The target is a DUF523 domain-containing protein from Actinomycetota. Its binding site combines an exposed loop, a short strand, a largely nonpolar patch and a helix bearing several arginines.

Target sequence: MDAATGADDDRPSGPVPEGGAPFLMSACLAGTRCAYDGGAAKEEVAPAADARVRLVCPEVMGGLPTPRDRAEIVGGDGFDVLDGRARVLTQRGEDVTEEYLAGARRTLRIARATGAAGAVLQDYSPSCGCRQISDGTFRRNRVAGQGVTAALLLRNGFRVVAHHEYDASAPFPPDPATPRA

The starting design, a 94-residue minibinder: GEKIFLLIDDKWEEVEVLSKSKDSLKIKIADIIFDVKIDSKRNAKVVGKDKKGKKKSKSFYAKDPDSLLYIVNHISVVLAQFGLNAEYIKVEPN

A model of the two together, with the target as the first chain:
């Protein structure tokens, strides 16, 4: 290495790390025990170290403990929560909407700061659900819709992929699907 | 080895390895000291303690217990419990 060129190490290269651009991943998908019940998701989604991955847990980042009472969106989906038309309630009736919104906003800040290509999120959750969520009856009935974090990311132009759609052997992000309102 | 940095509140914070053994790791990030213990079944527990003695912890399954980067990614969730969000992780050669 030429010592005279050591001063240009502060120039951003612009190229992404090996394996592509950074992307966000729900931490429970990578084995972090941060889900409401104190567990993690299936381990097959993130089988090894991947320098592109940035782990997020919007519920924890919004101030919620582990474990915590299970919650559902009541009165709509995550877009309705963002717009003030719906709430996130626990099964005991506690309103945790502000914690969900705070976590979603922190997740968006990370997505912007990292230049994330998108996010791989735990589907079905009131925060990270990106294809389906619970319907607010606390009977675990699934309906089409987005969680609060997924909705905020989508509204701000970020790609969102459900955990069951993620293929670690393929480039990320995948080809875009038809936009969903 | 390689140096790892996290971008926290517009400041690059270096991950400083304080000690390492087969079953444990102690590191410092942004004035928080993290003790990581990994058992024989790859259950890891991370305890972070700030300079005021405030403690936060999380456990995870350590799919890659020998990768500092992998462990640091999980520690970023514990940093969030302190209100510190790691916005980017950068790896540099030493």
């Amino acid at each position: 290495m030429d010592a005279a060129t050591g001063a240009d190490d502060d120039r951003p290269s612009g190229p992404v790390p090996e394996g592509g651009a950074p992307f966000l991943m729900s931490a429970c998908l990578a084995g972090t025990r941060c889900a409401y019940d104190g567990g993690a998701a299936k381990e097959e989604v993130a089988p090894a170290a991947d320098a592109r991955v940035r782990l997020v847990c919007p519920e924890v980042m919004g101030g919620l403990p582990t474990p915590r009472d299970r919650a559902e969106i009541v009165g709509g989906d995550g877009f309705d929560v963002l717009d003030g038309r719906a709430r996130v309630l626990t099964q005991r009736g506690e309103d945790v909407t502000e914690e969900y919104l705070a976590g979603a906003r922190r997740t968006l800040r990370i997505a912007r700061a990292t230049g994330a290509a998108g996010a791989v999120l735990q589907d079905y959750s009131p925060s990270c659900g990106c294809r389906q969520i619970s319907d607010g009856t606390f009977r675990r009935n699934r309906v089409a819709g987005q969680g609060v974090t997924a909705a905020l990311l989508l509204r701000n132009g970020f790609r969102v992929v459900a955990h069951h759609e993620y293929d670690a052997s393929a480039p990320f992000p995948p080809d875009p699907a038809t936009p969903r309102a | 080895g390689e140096k790892i940095f996290l971008l926290i509140d517009d400041k690059w914070e270096e991950v400083e390895v304080l000690s390492k053994s087969k079953d444990s790791l102690k590191i410092k990030i942004a004035d928080i000291i993290f003790d990581v213990k990994i058992d024989s079944k790859r259950n890891a527990k991370v305890v972070g303690k700030d300079k005021k003695g405030k403690k936060k912890s999380k456990s995870f399954y350590a799919k890659d217990p020998d990768s500092l980067l992998y462990i640091v990614n999980h520690i970023s969730v514990v940093l969030a419990q302190f209100g510190l969000n790691a916005e980017y992780i950068k790896v540099e050669p030493n």

Every structure and every effect on binding described here is computed, not measured.

In the starting model, binder residues 58 to 61 run alongside the target's G31 to C34 loop. The binder's helix lies across target A30, L55, V60 and M61, and binder residues 85 to 89 reach target R54 and the helix carrying R106 and R109. Each trial makes substitutions in the parent, meaning the best design so far.

Trial 1 is F60→Y + G83→A. Binder F60 makes a backbone hydrogen bond to target R33, while G83, in a loop, grazes target R106. Predicted affinity falls sharply, and the model cannot place the binder reliably. The added hydroxyl may fit poorly, or the loop may need glycine's flexibility, but the two effects cannot be separated.

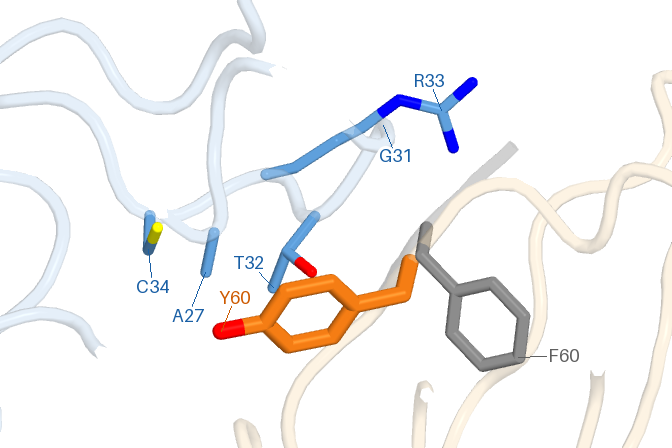
F60→Y overlaid on the parent's pose, with the old side chain gray, the new one orange, and target A27 and G31 to C34 blue. Only one of the repeated predictions is pictured each time, with dashes for its possible hydrogen bonds; some don't hold up in repeat predictions, and the text doesn't count them.

Trial 2 pairs S67→R + V77→A. Binder S67 brushes target A49, and V77 sits lightly against target A27, T32, C57 and V60. The variant is predicted to bind much worse, with no dependable arrangement. Alanine may underfill that mostly nonpolar patch, though the bulky arginine could also be responsible.

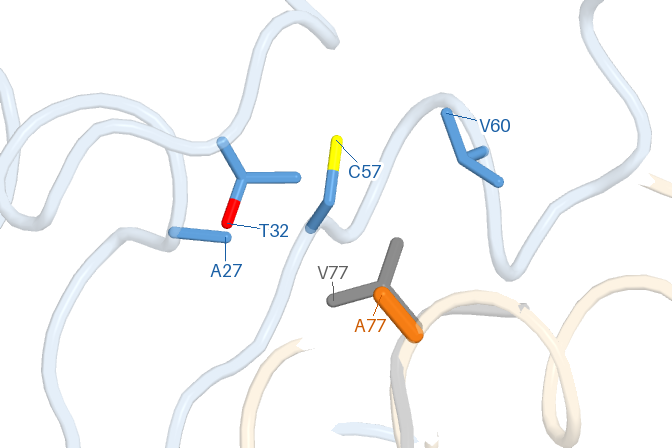
V77→A on the parent's pose, near target A27, T32, C57 and V60.

In trial 3, D64→E + N73→S, the binder's loop aspartate only skims target A49, whereas N73 hydrogen-bonds to the backbone of target V53 and L55 and rests against L55. Predicted affinity drops steeply and the pose becomes uncertain. Serine is probably too short to replace an amide that bridges two backbone sites, although the change at 64 may contribute.

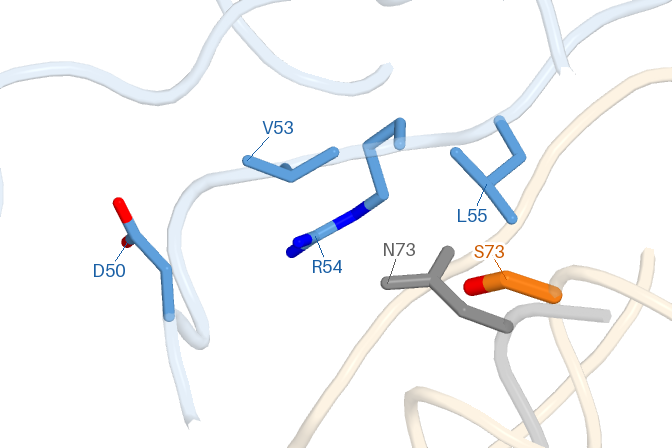
N73→S beside target D50, V53, R54 and L55.

Trial 4 makes S59→T + K63→P. Binder S59 pairs backbone to backbone with target R33, and K63 hydrogen-bonds to the backbone of target A46. This design is predicted to bind worse. T59 keeps the pairing and adds packing against R33, but P63 has no lasting contact. Proline's restriction of the loop is one possible cause.

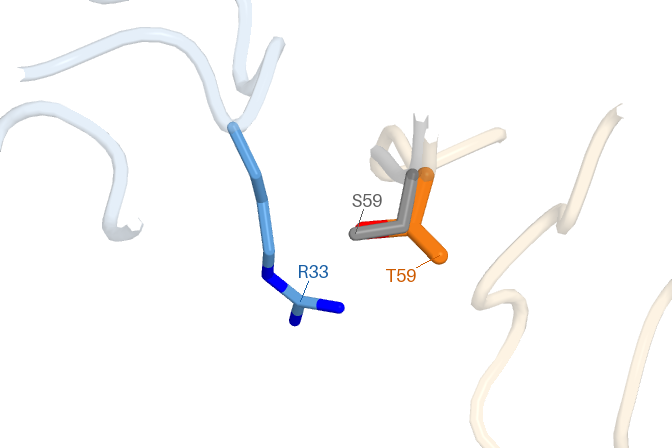
S59→T next to target R33.

Trial 5, K63→R + E87→Y, replaces that same lysine and a binder glutamate that forms a salt bridge with target R109 and leans on A113. Predicted affinity holds about level, so the parent stays. R63 forms a salt bridge with target E44 and touches A46. Y87 lies against target P12, R109, I110 and A113 and hydrogen-bonds to R109. The new interactions may simply repay those given up.

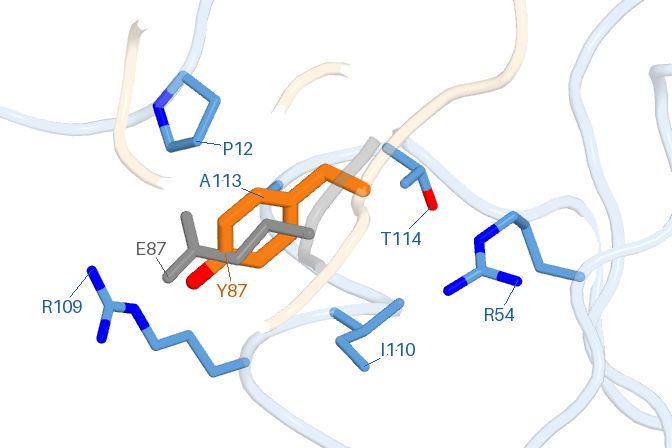
E87→Y among target P12, R109, I110 and A113.

Trial 6 tests S59→N + A80→K, changing the binder serine paired with target R33 and a helix alanine that rests on target M61. A large fall in predicted affinity follows, leaving no trustworthy pose. Lysine may be unwelcome beside a nonpolar methionine and close to target R106, and asparagine tends to suit strands poorly.

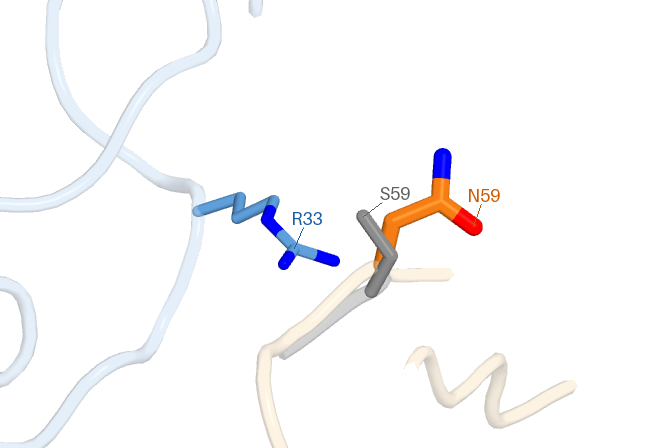
S59→N on the parent's pose, beside target R33.

Trial 7 is N85→E + I89→D. Binder N85 lies against target R106, and I89 against target R54. The pair is predicted to bind worse, and its placement is unclear. Acids near arginines look attractive, but aspartate gives up isoleucine's nonpolar surface and preference for strands, which may cost more than the charge returns.

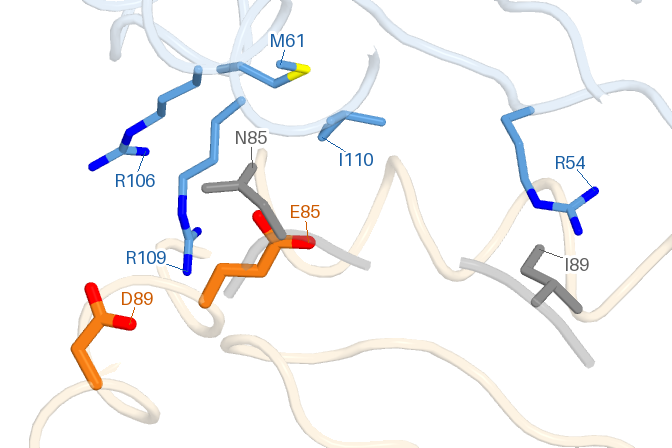
N85→E + I89→D on the parent's pose, near target R54, R106 and R109.

In trial 8, D9→Y + F60→L, binder D9 starts at the fringe of target R109, and F60 has its backbone bond to target R33. Predicted affinity falls. Y9 finds no stable partner, L60 only grazes target G31 and R33, and neighboring S59 loses its pairing with R33. Phenylalanine may help hold this binder strand in position.

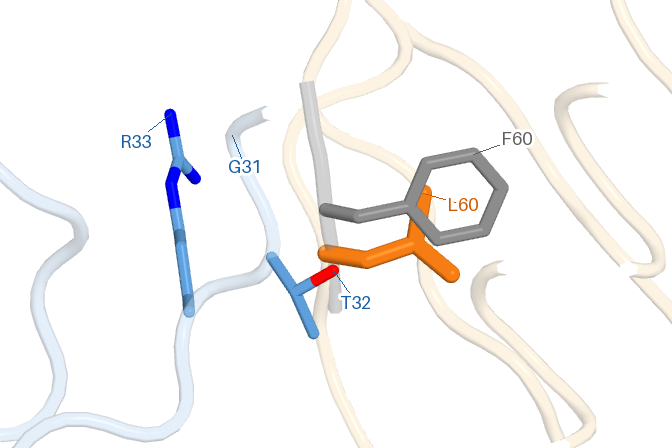
F60→L beside target G31, T32 and R33.

Trial 9, K63→Y + E87→N, revisits the binder residues that bond to target A46 and R109. There is little change in predicted affinity. Y63 settles against target A30 and V45 and hydrogen-bonds to the backbone of E43, while N87 makes only glancing contact. The salt bridge to R109 seems replaceable, at least alongside these gains.

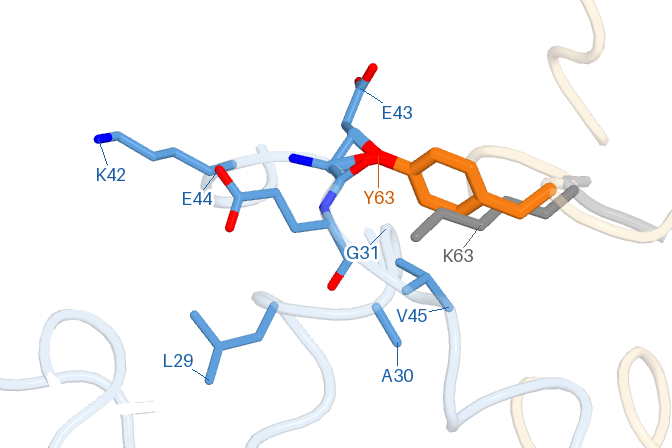
K63→Y near target A30, E43, E44 and V45.

Trial 10 combines A80→V + E87→R, at the binder's contacts with target M61 and R109. The result is predicted to bind far worse and has no reliable pose. Since tyrosine and asparagine are tolerated at 87, repulsion between the new arginine and the target's arginines is plausible. Branched valine could also disturb the binder's helix.

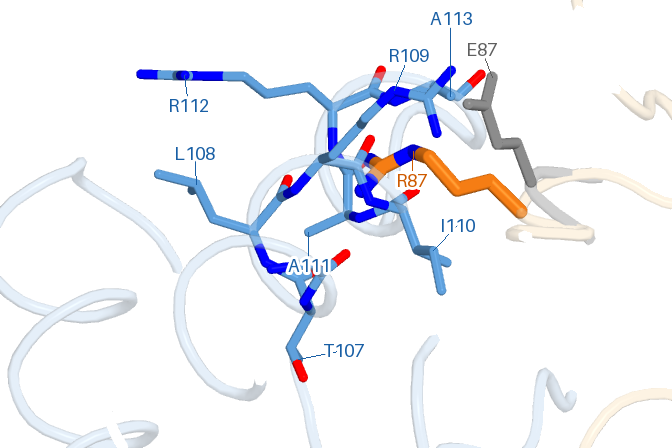
E87→R on the parent's pose, against target residues R106 to A113.

Trial 11 makes H74→S + Y88→S. Binder H74 nestles among target A30, G31, T32 and L55, with hydrogen bonds to A30 and T32, while Y88 rests on target T114. Predicted affinity falls a long way, and the model settles on no clear complex. Shrinking two rings to serines at once may remove too much packing.

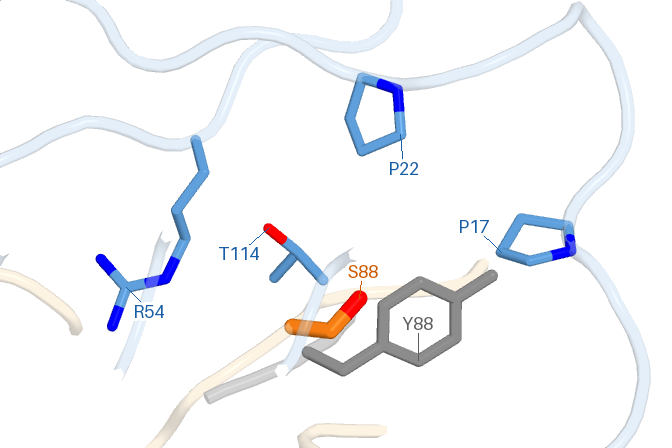
Y88→S near target P17, P22, R54 and T114.

Trial 12, Y88→E + E92→V, changes the tyrosine on target T114 and a binder glutamate with no persistent target contact. Predicted affinity rises sharply, and this becomes the parent. E88 sits against target A113, neighboring E87 gains a backbone hydrogen bond to target R54, and V92 stays out of the interface. An acid may suit this arginine-rich area and let the strand seat better, though neither substitution is tested alone.

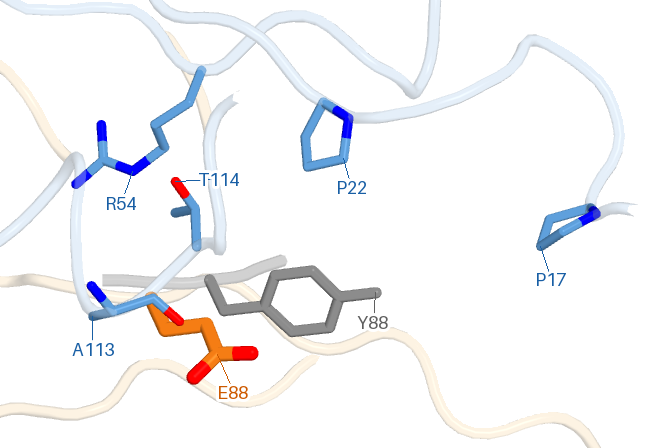
Y88→E near target R54, A113 and T114.

Trial 13 is S59→D + D64→P. Binder S59 now both pairs with and lies against target R33, and D64 skims target A48 and A49. The variant is predicted to bind about as well as the parent and is not kept. D59 preserves the pairing and adds a salt bridge to R33, while P64 loses touch with the target. An exposed salt bridge often gains little because water competes for both charges.

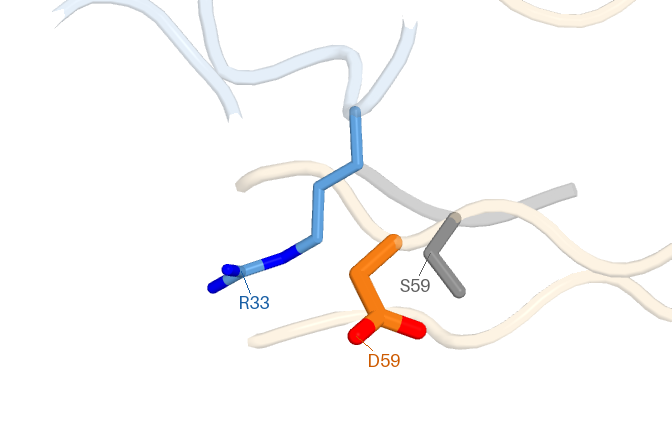
S59→D next to target R33.

In trial 14, E14→K + K58→M, binder E14 has no regular target partner and K58 just reaches target T66. A large rise in predicted affinity makes this the new parent. M58 packs against target T32 and C34, binder V77 gains contact with target V60, and K14 remains unengaged. Methionine plausibly helps by offering nonpolar surface and removing a positive charge near target R33.

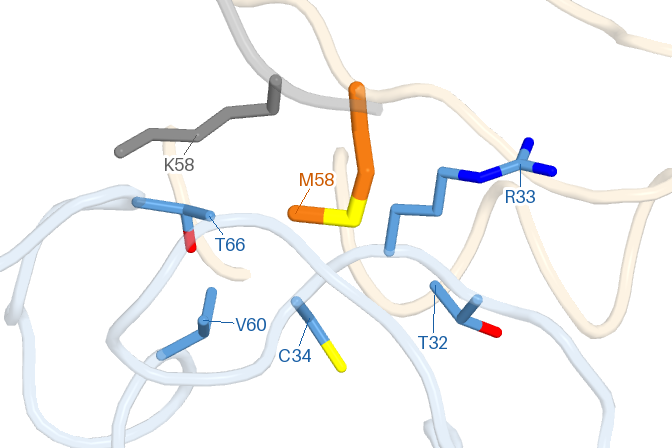
K58→M among target T32, R33, C34, V60 and T66.

Trial 15 tries K14→E + H74→T, reversing the change at noncontacting position 14 and replacing the histidine that touches target A30, T32 and L55. Predicted affinity hardly moves, and the parent stands. T74 makes only faint contact, but binder Y70 regains a hydrogen bond to the backbone of target A30, perhaps compensating. Neither H74 nor K14 appears essential here, unless their replacements have opposing effects.

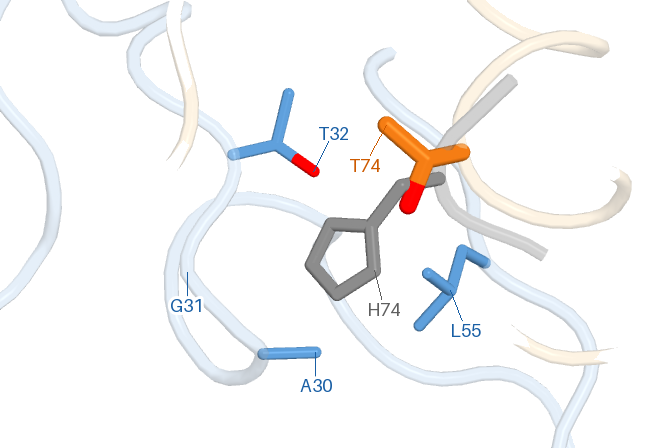
H74→T beside target A30, G31, T32 and L55.

Trial 16 pairs E2→K + A80→P. Binder E2 makes no sustained contact, and A80 rests on target M61. The design is predicted to bind better, and both substitutions carry forward. P80 touches target M61 and R106, and binder V77 packs against target A27, L55 and C57. K2 stays unengaged, and M58 loses its packing on target T32 and C34. Proline often disrupts helices, but near this helix's end its compact ring may improve the fit.

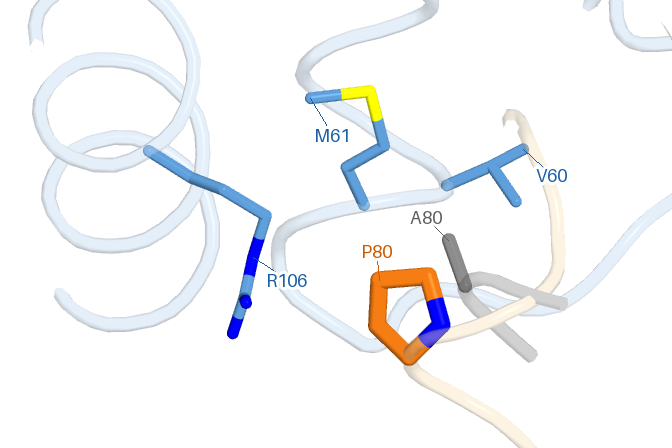
A80→P near target V60, M61 and R106.

Trial 17 makes L69→V + N85→E. Binder L69 brushes target A51, and N85 now hydrogen-bonds to target R106. Predicted affinity is essentially unchanged, so neither is kept. V69 falls out of contact, while E85 forms salt bridges with target R106 and R109, possibly offset by contacts lost at binder K63 and D64. This tolerance points toward I89→D as the liability in trial 7, although the parent differs.

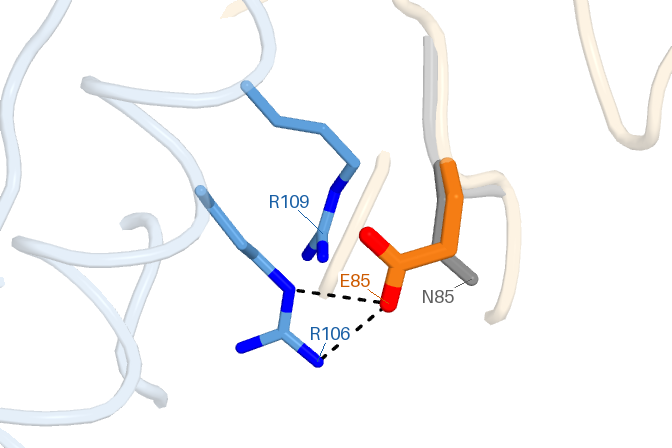
N85→E beside target R106 and R109, with the parent overlaid on the new pose.

Trial 18 is K63→I + Y70→I. Binder K63 has a salt bridge to target E44 and a hydrogen bond to A46, while Y70 lightly meets target A30. The variant is predicted to bind much like the parent, which is retained. I63 only grazes target A48, but I70 packs against A48 and A49, so nonpolar contact may make up for the lost polar bonds.

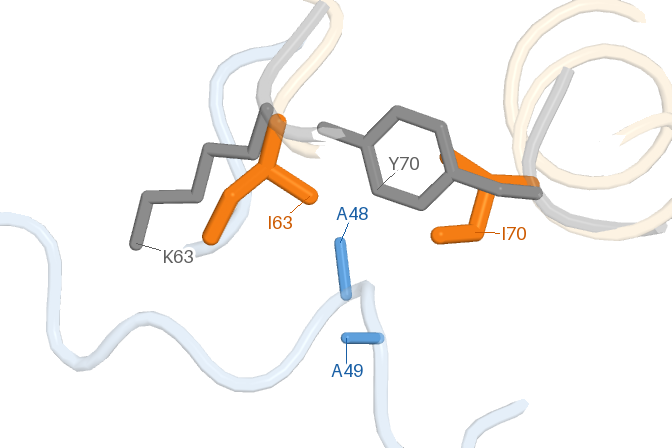
K63→I + Y70→I near target A48 and A49.

The best design overall comes from trial 16. It carries E2→K + E14→K + K58→M + A80→P + Y88→E + E92→V, has a confidently modelled interface and is predicted to bind far better than the start.

Final sequence: GKKIFLLIDDKWEKVEVLSKSKDSLKIKIADIIFDVKIDSKRNAKVVGKDKKGKKKSMSFYAKDPDSLLYIVNHISVVLPQFGLNAEEIKVVPN

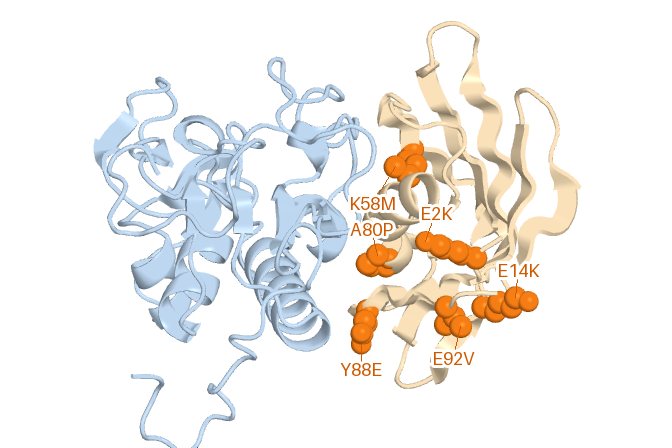
The final complex, with the target pale blue, the binder pale orange and side chains that differ from the start as orange spheres.

Because the substitutions come in pairs, the lessons for single positions are inferences. The predictions favor a binder strand whose residues 59 to 61 hydrogen-bond through their backbone to target G31 and R33, with phenylalanine at 60 and methionine rather than lysine at 58. In the binder's helix, they favor asparagine at 73 to reach the backbone of target V53 and L55, valine at 77 on the nonpolar patch, and proline or alanine at 80 against target M61. Facing the target's arginines, they favor acidic or neutral side chains at binder positions 85 and 87, glutamate at 88 and a nonpolar isoleucine at 89.

Binder position 63 accepts varied side chains, though proline is suspect, and extra salt bridges at 59 or 85 bring no clear predicted gain. The predictions argue against positive charge at 80 or 87, aspartate at 89, replacing F60, shortening N73 or V77, and cutting both 74 and 88 down to serine.